Variants of a minibinder against a single-stranded DNA-binding protein

The target is single-stranded DNA-binding protein from Lacticaseibacillus: MNNVNLIGRIATDVKTGNGVVSSLLAVHRIYHSQDGQDTDFIPLSVFGHQADNFEKMVKKGQMIGIDGSIKTSEYIDKSTGEKKYGWSVALSHFYLLDSGHHDASPKA

The starting binder has 93 residues: MSATELMKQLLEALEKGEKAADKVLEKAEKEKFDDPASFLAPAFFASFVKEDPKKAKRYLSPLKRAVKLFEDGEPNATFQQLGRAFNAMENDQ

Predicted structure:
């Protein structure tokens, strides 16, 4: 089972490239950190027709809810041979949480 | 050009001034990368610089740290560092 549920604000403009729509979600921590780190910046990845909807409807500064899954990735830089590792949340549904908005995520 | 080289060029251009940054930003928009991390890091860095280049220059030290993290193969730490810098710049008066 791989399930992630987050509520946060979109921290950057939505970016589209190589068939993927992406952004950073700023998720405020319930407990304040000792050294002023009160926010986690979570990379979101959106694929398929959901990516089109996300790109059209989601803007920087907007409060959204999401459900999805953690996706790990690795790749090799062909010019150097270096392996790099990362993760993002692969989005299944999103919900605009600003006043007056309807649920914008179509069902997958 | 690798995503790391592009991020280093963006950093250098920001140090030199706004006009130098514009040329590198145009190059960044034309690059196609095979993986999300190689696409996202320079794209978010470029967005940070483009929004307010003069203000972004005040955050050169944290931007240098983000480039180092990406170069070292730590893309999620890179995203955390960029997000913190972006948030700090938005709250800067």
């Amino acid at each position: 089972m791989n399930n992630v549920n987050l509520i946060g604000r979109i921290a950057t403009d939505v970016k589209t490239g190589n068939g993927v729509v992406s952004s950073l979600l700023a998720v405020h921590r319930i407990y304040h950190s000792q050294d002023g780190q009160d926010t986690d910046f979570i990379p979101l990845s959106v694929f398929g027709h959901q990516a089109d909807n996300f790109e059209k409807m989601v803007k920087k500064g907007q409060m959204i809810g999401i459900d999805g899954s953690i996706k790990t990735s690795e790749y090799i830089d062909k010019s150097t041979g270096e392996k790099k590792y990362g993760w993002s949340v692969a989005l299944s549904h999103f919900y605009l949480l600003d006043s007056g908005h309807h649920d914008a995520s179509p069902k997958a | 050009m690798s995503a790391t080289e592009l991020m280093k060029q963006l950093l250098e251009a920001l140090e030199k001034g706004e006009k130098a940054a514009d040329k590198v930003l145009e190059k960044a928009e034309k690059e196609k990368f095979d993986d999300p991390a190689s696409f996202l890091a320079p794209a978010f860095f470029a967005s940070f610089v483009k929004e307010d280049p003069k203000k972004a220059k005040r955050y050169l030290s944290p931007l240098k740290r983000a480039v180092k993290l990406f170069e070292d193969g730590e893309p999620n730490a890179t995203f955390q560092q960029l997000g913190r810098a972006f948030n700090a710049m938005e709250n800067d008066q």

The site consists mostly of target strands and their adjoining loops. It mixes aromatic and aliphatic residues (Leu24, Phe41, Pro43, Tyr75, Trp87) with polar ones (Thr12, Lys15, Ser22, Lys60), and the binder meets it mainly with helices 3 and 5. All structures and binding effects here are computed, and none is measured. Each variant makes one change to the working design, the best so far, and is compared with it.

Q: True or false: p.Leu40Ile is predicted to cost the binder some of its binding.

A: True, predicted binding is lost. Binder Leu40, in helix 3, rests against target Ser22. With isoleucine, the binder cannot be placed reliably. Branching next to the backbone may suit this helical position poorly.

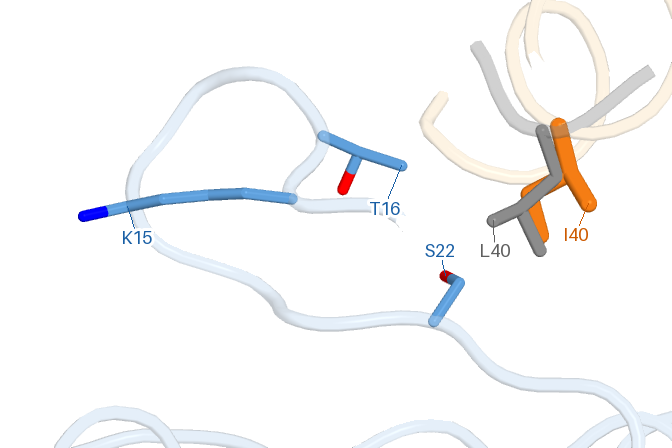
The change p.Leu40Ile, with the old side chain gray, the new one orange, and target Lys15, Thr16 and Ser22 blue. These views use one predicted model apiece and draw its polar contacts as dashes; the description keeps to bonds found in a majority of the models.

Q: Up, down, or flat: predicted binding after p.Leu60Pro?

A: Flat, so the change is not kept. Neither residue at this helix 4 position holds a contact with the target, though binder Phe86 now reaches target Thr12. Proline often disrupts helices, so a level result is no assurance about folding.

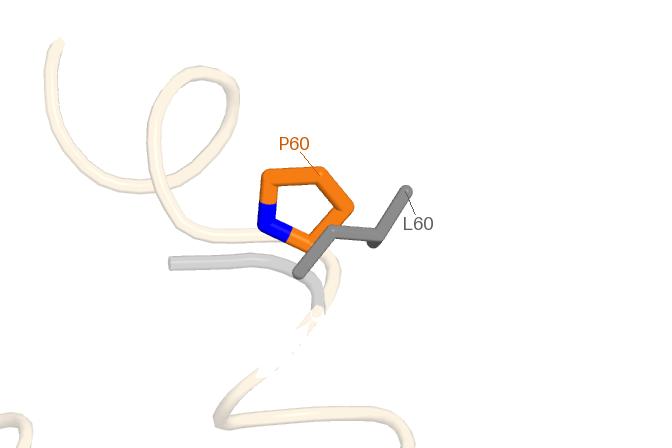
The change p.Leu60Pro, with no target residue near enough to draw.

Q: Good or bad for modelled binding: p.Phe44Tyr?

A: Bad. Binder Phe44, in helix 3, nestles among target Thr12, Lys15, Ser23 and Leu24, whereas the tyrosine variant has no dependable pose. The added hydroxyl may lack room or a hydrogen-bond partner.

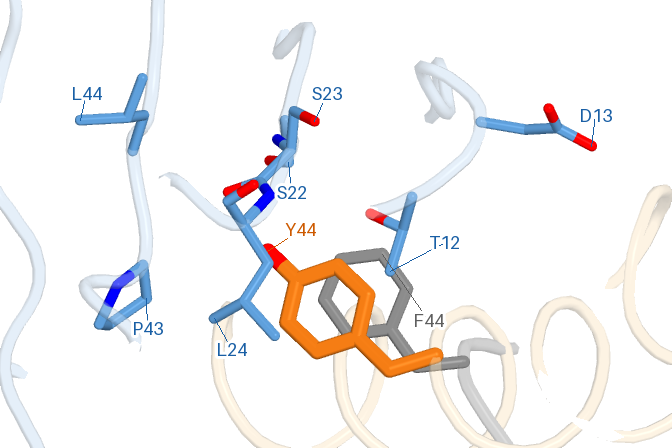
The change p.Phe44Tyr, with target residues including Thr12, Ser22, Ser23 and Leu24.

Q: Say the binder carries p.Gly73Met. Gain, loss, or no real change in predicted binding?

A: A large loss. Binder Gly73 lies in a loop and only grazes target Lys84 and Tyr85. With methionine, the docking becomes uncertain. Glycine allows backbone angles that other residues resist, and this loop may need them.

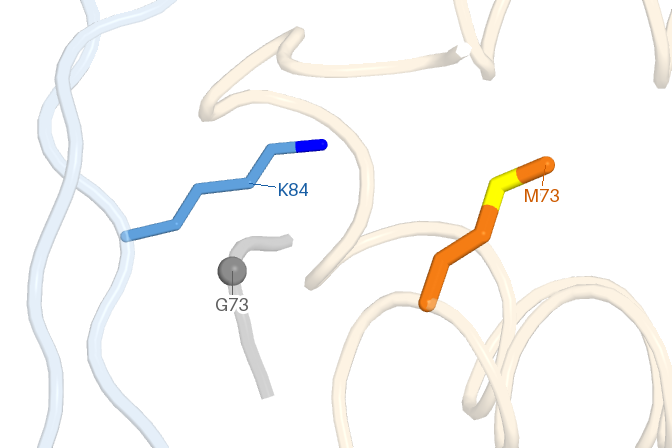
The change p.Gly73Met near target Lys84, with the variant laid onto the earlier design's pose.

Q: True or false: p.Leu40Met is expected to weaken binding.

A: False; predicted binding gains greatly, and this becomes the working design. Binder Met40 keeps leucine's contact with target Ser22 and adds target Pro43. Binder Phe44 also picks up target Ser22, and binder Phe86 meets target Thr12. A flexible, unbranched chain probably fills this space better than leucine or isoleucine can.

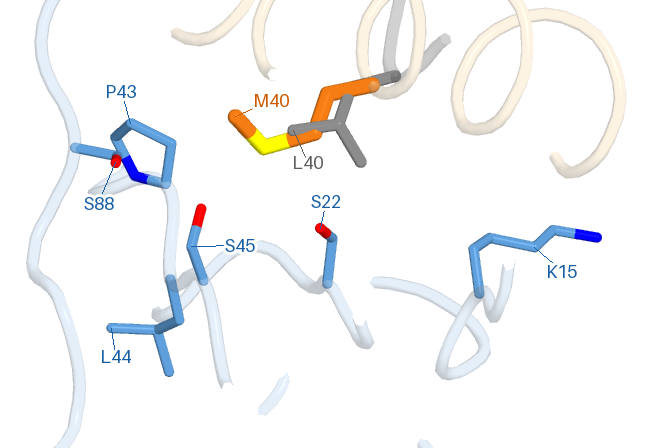
The change p.Leu40Met, with target residues including Ser22, Pro43 and Ser45.

Q: Up, down, or flat: computed binding after p.Phe86Tyr?

A: Down, sharply. In helix 5, the binder's ring trades target Thr12 for Ala11. Helix 3 suffers too: binder Phe39 leaves target Gly17, binder Phe44 leaves target Lys15, and binder Ser47 loses a hydrogen bond to target Asp13. Making room for the hydroxyl may disturb the wider fit.

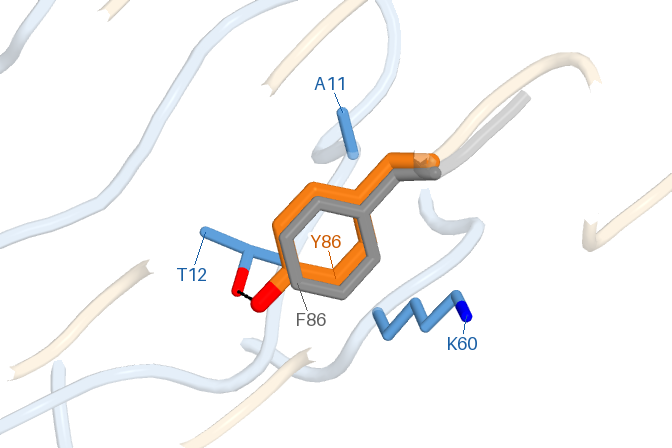
The change p.Phe86Tyr beside target Ala11, Thr12 and Lys60.

Q: Good or bad for predicted binding: p.Ala37Arg?

A: Very bad. Binder Ala37, early in helix 3, touches target Tyr75, while arginine lies against target Ser73 instead. Binder Phe44 gains target Val14, but binder Asp35 loses target Tyr75 and binder Phe39 loses target Lys15 and Gly17. A long, charged side chain seems to unsettle the packing here.

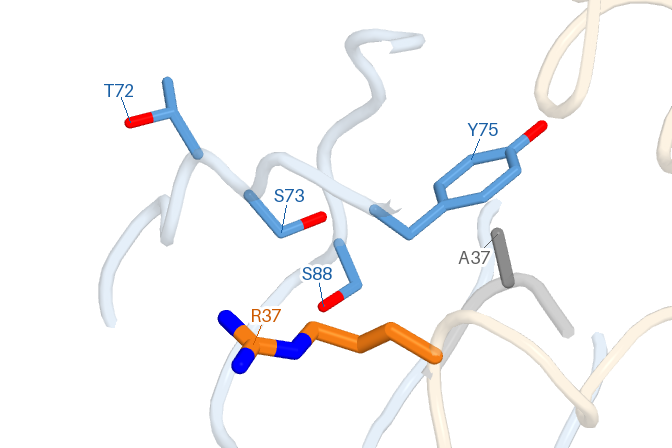
The change p.Ala37Arg beside target Thr72, Ser73, Tyr75 and Ser88.

Q: Say p.Asp35Ala goes into the binder. Gain, loss, or no real change in modelled binding?

A: A large loss. Binder residue 35, in the loop before helix 3, still touches target Tyr75, but the pose moves. Binder Phe33 loses its backbone hydrogen bond to target Asn18, binder Ala37 leaves target Tyr75, and binder Phe39 leaves target Lys15. New hydrogen bonds, including binder Ser38 to target Ser73, do not compensate. Aspartate often caps the start of a helix and may do so here.

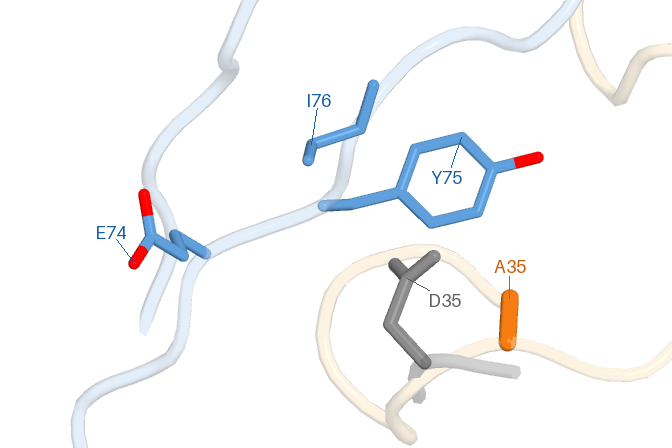
The change p.Asp35Ala beside target Glu74, Tyr75 and Ile76.

Q: True or false: p.Asp35Pro would cost the binder some predicted binding.

A: True, and a great deal of it. The binder shifts again, and its residue 35 moves from target Tyr75 to Val20. Binder Phe39 gives up target Lys15 and meets target Tyr75, Lys84 and Tyr85. Proline stiffens a loop but, like alanine, has no side-chain oxygen to cap a helix.

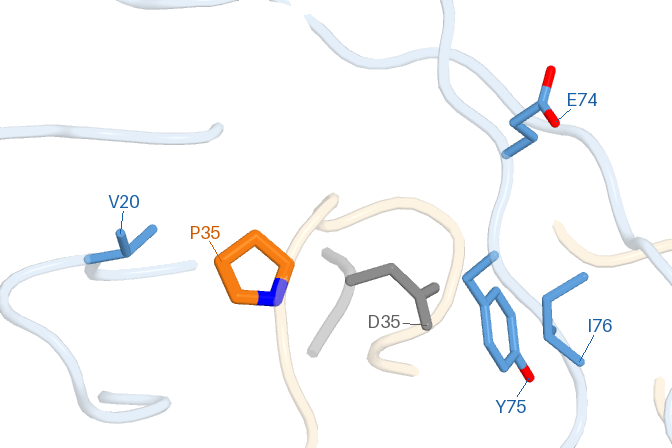
The change p.Asp35Pro with target Val20, Glu74, Tyr75 and Ile76.

Q: Up, down, or flat: expected binding after p.Phe79Val?

A: Far down. Both residues at this helix 5 position touch target Leu24 and Pro43. Despite new contacts with target Tyr75 and Gly86 elsewhere, binder Phe39 and Phe44 lose target Lys15. Valine probably fills less of the hydrophobic patch, so having the same neighbours need not mean having the same fit.

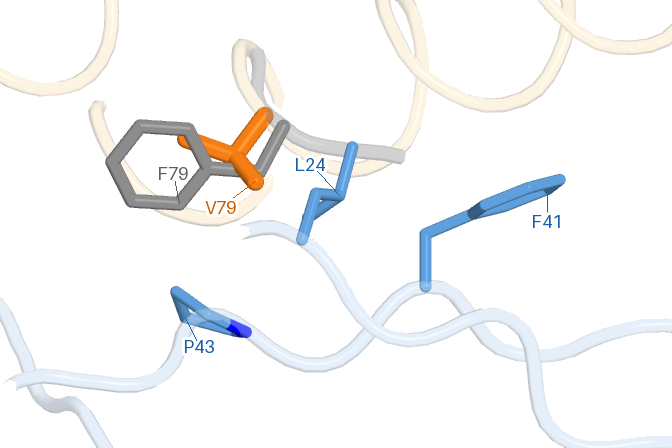
The change p.Phe79Val beside target Leu24, Phe41 and Pro43.

Q: Good or bad for computed binding: p.Thr78Phe?

A: Bad. Neither threonine nor phenylalanine at this position in binder helix 5 makes lasting contact with the target, so the contacts do not explain the decline.

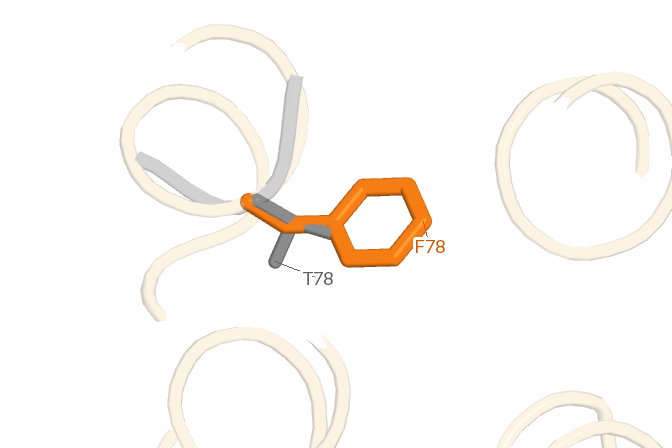
The change p.Thr78Phe, with no target residue close enough to show.

Q: Say the binder receives p.Phe86Leu. Gain, loss, or no real change in predicted binding?

A: A large loss. Leucine still touches target Thr12, but the hydrogen bond from binder Ser47 to target Asp13 disappears. Taken with the tyrosine variant, this suggests that binder position 86 suits a flat ring without a polar tip.

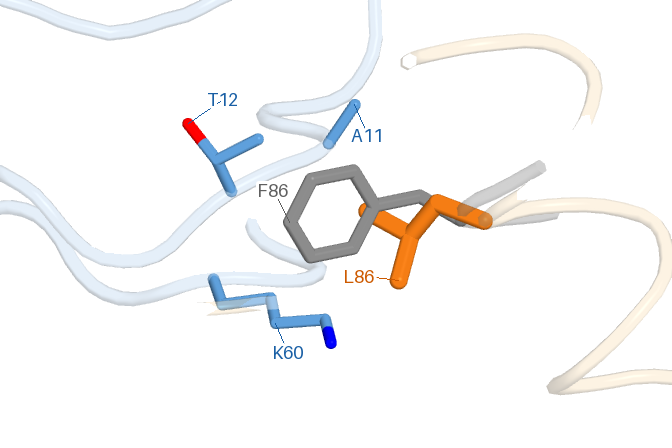
The change p.Phe86Leu beside target Ala11, Thr12 and Lys60.

Q: True or false: p.Asp35Ile is predicted to reduce binding.

A: True, by a wide margin. Isoleucine keeps the contact with target Tyr75, yet the binder slides much as it does with alanine, and its Phe33 again loses the hydrogen bond to target Asn18. Small, cyclic and branched replacements all move the pose, which suggests that aspartate's polar group helps set the local geometry.

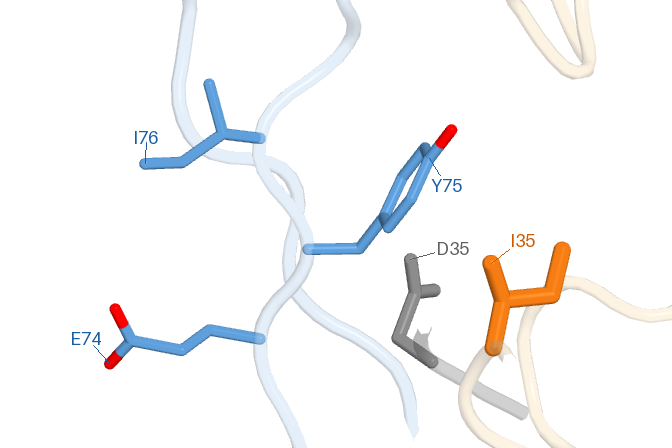
The change p.Asp35Ile beside target Glu74, Tyr75 and Ile76.

Q: Up, down, or flat: modelled binding after p.Phe44Ser?

A: Down, steeply. In the working design, binder Phe44 spans target Thr12, Lys15, Ser22, Ser23 and Leu24. Serine holds none of these contacts and probably leaves a gap. As tyrosine also fares poorly, both size and a nonpolar ring edge appear to matter.

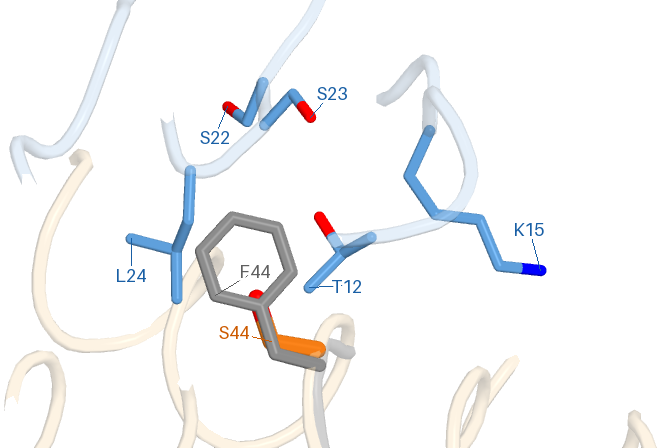
The change p.Phe44Ser among target Thr12, Lys15, Ser22, Ser23 and Leu24.

Q: Good or bad for predicted binding: p.Met40Tyr?

A: Very bad. Tyrosine retains target Ser22 but loses Pro43, and binder Phe44 parts from target Lys15. Methionine's advantage therefore seems to come from its pliable shape, which a bigger, rigid ring cannot match.

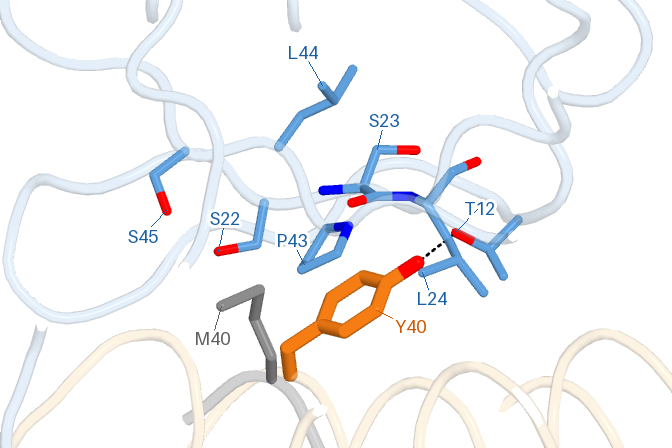
The change p.Met40Tyr, with target residues including Ser22, Leu24 and Pro43.

Q: Say p.Ala37Met is built into the binder. Gain, loss, or no real change in computed binding?

A: A gain, and the change joins Met40 in the working design. Where alanine touches only target Tyr75, methionine also reaches target Ser73, Gly86 and Trp87, and binder Phe39 adds target Val20. Unlike arginine, methionine offers length without charge, which likely suits these aromatic neighbours. The bond from binder Ser47 to target Asp13 is lost here too, so that loss alone is unlikely to explain the earlier declines.

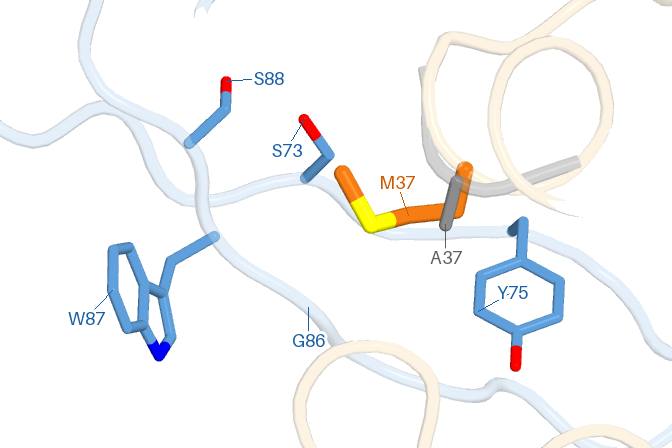
The change p.Ala37Met among target Ser73, Tyr75, Gly86, Trp87 and Ser88.

Q: True or false: p.Pro36Leu is expected to cost the binder some binding.

A: False; it gains predicted binding, and the working design takes up the change. Binder Pro36, at the start of helix 3, only brushes target Ser73. Leucine settles against target Val20, Ser45 and Lys71, probably covering surface that proline's compact ring cannot reach.

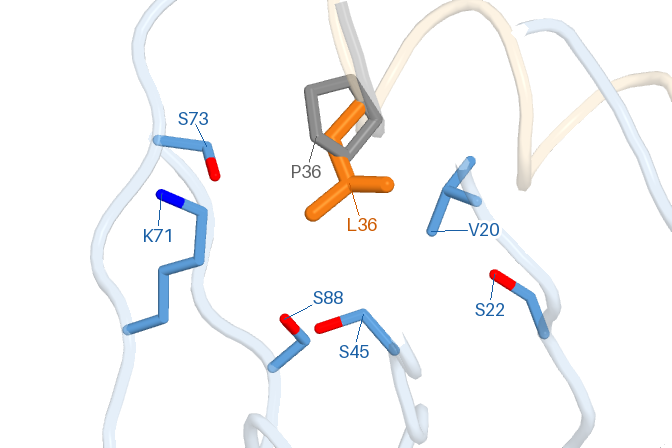
The change p.Pro36Leu, with target residues including Val20, Ser45, Lys71 and Ser73.

Q: Up, down, or flat: predicted binding after p.Asn87Phe?

A: Flat, so asparagine stays. Binder Asn87, in helix 5, lies against target Phe41. Phenylalanine keeps that contact and adds target Arg9, Ala11 and Ala26. The contacts do not reveal why the broader footprint brings no clear benefit.

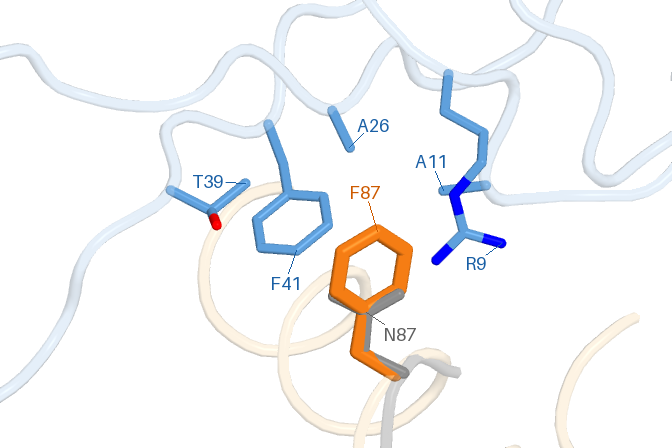
The change p.Asn87Phe among target Arg9, Ala11, Ala26, Thr39 and Phe41.

The best design overall combines p.Pro36Leu, p.Ala37Met and p.Leu40Met, and its predicted binding is far better than the starting binder's. Its sequence is: MSATELMKQLLEALEKGEKAADKVLEKAEKEKFDDLMSFMAPAFFASFVKEDPKKAKRYLSPLKRAVKLFEDGEPNATFQQLGRAFNAMENDQ

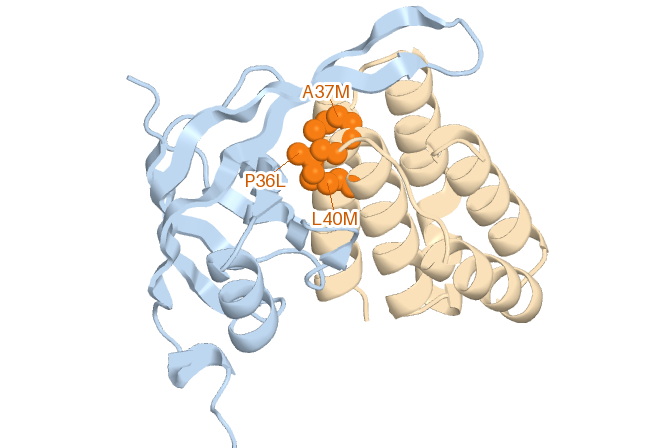
The whole final complex, with the target pale blue, the binder pale orange, and side chains that differ from the start as orange spheres.

For this target, the predictions favor nonpolar side chains that reach from the start of binder helix 3 onto the target's strands. Binder Leu36 covers target Val20, Ser45 and Lys71, binder Met37 lies by target Tyr75 and Trp87, and binder Met40, which brings the largest predicted gain, bridges target Ser22 and Pro43. They also favor phenylalanine at binder positions 44, 79 and 86, over the target surface around Thr12, Leu24 and Pro43, and the retention of binder Asp35 and Gly73, probably for the shape of their loops.

Polar contacts complete the confidently modelled interface, though no variant tests them. Binder Asn76 hydrogen-bonds to target Trp87, binder Gln80 bonds to the backbone of target Thr39 and Phe41, and binder Glu51 and Glu90 form salt bridges with target Lys60.

In the binder, the predictions disfavor hydroxylated rings at 44 and 86, smaller residues at 44, 79 and 86, arginine at 37, branched or aromatic residues at 40, nonpolar replacements at 35, methionine at 73 and phenylalanine at 78. They favor added packing where it leaves the pose intact and the existing phenylalanines seated, though extra contacts alone do not ensure a gain.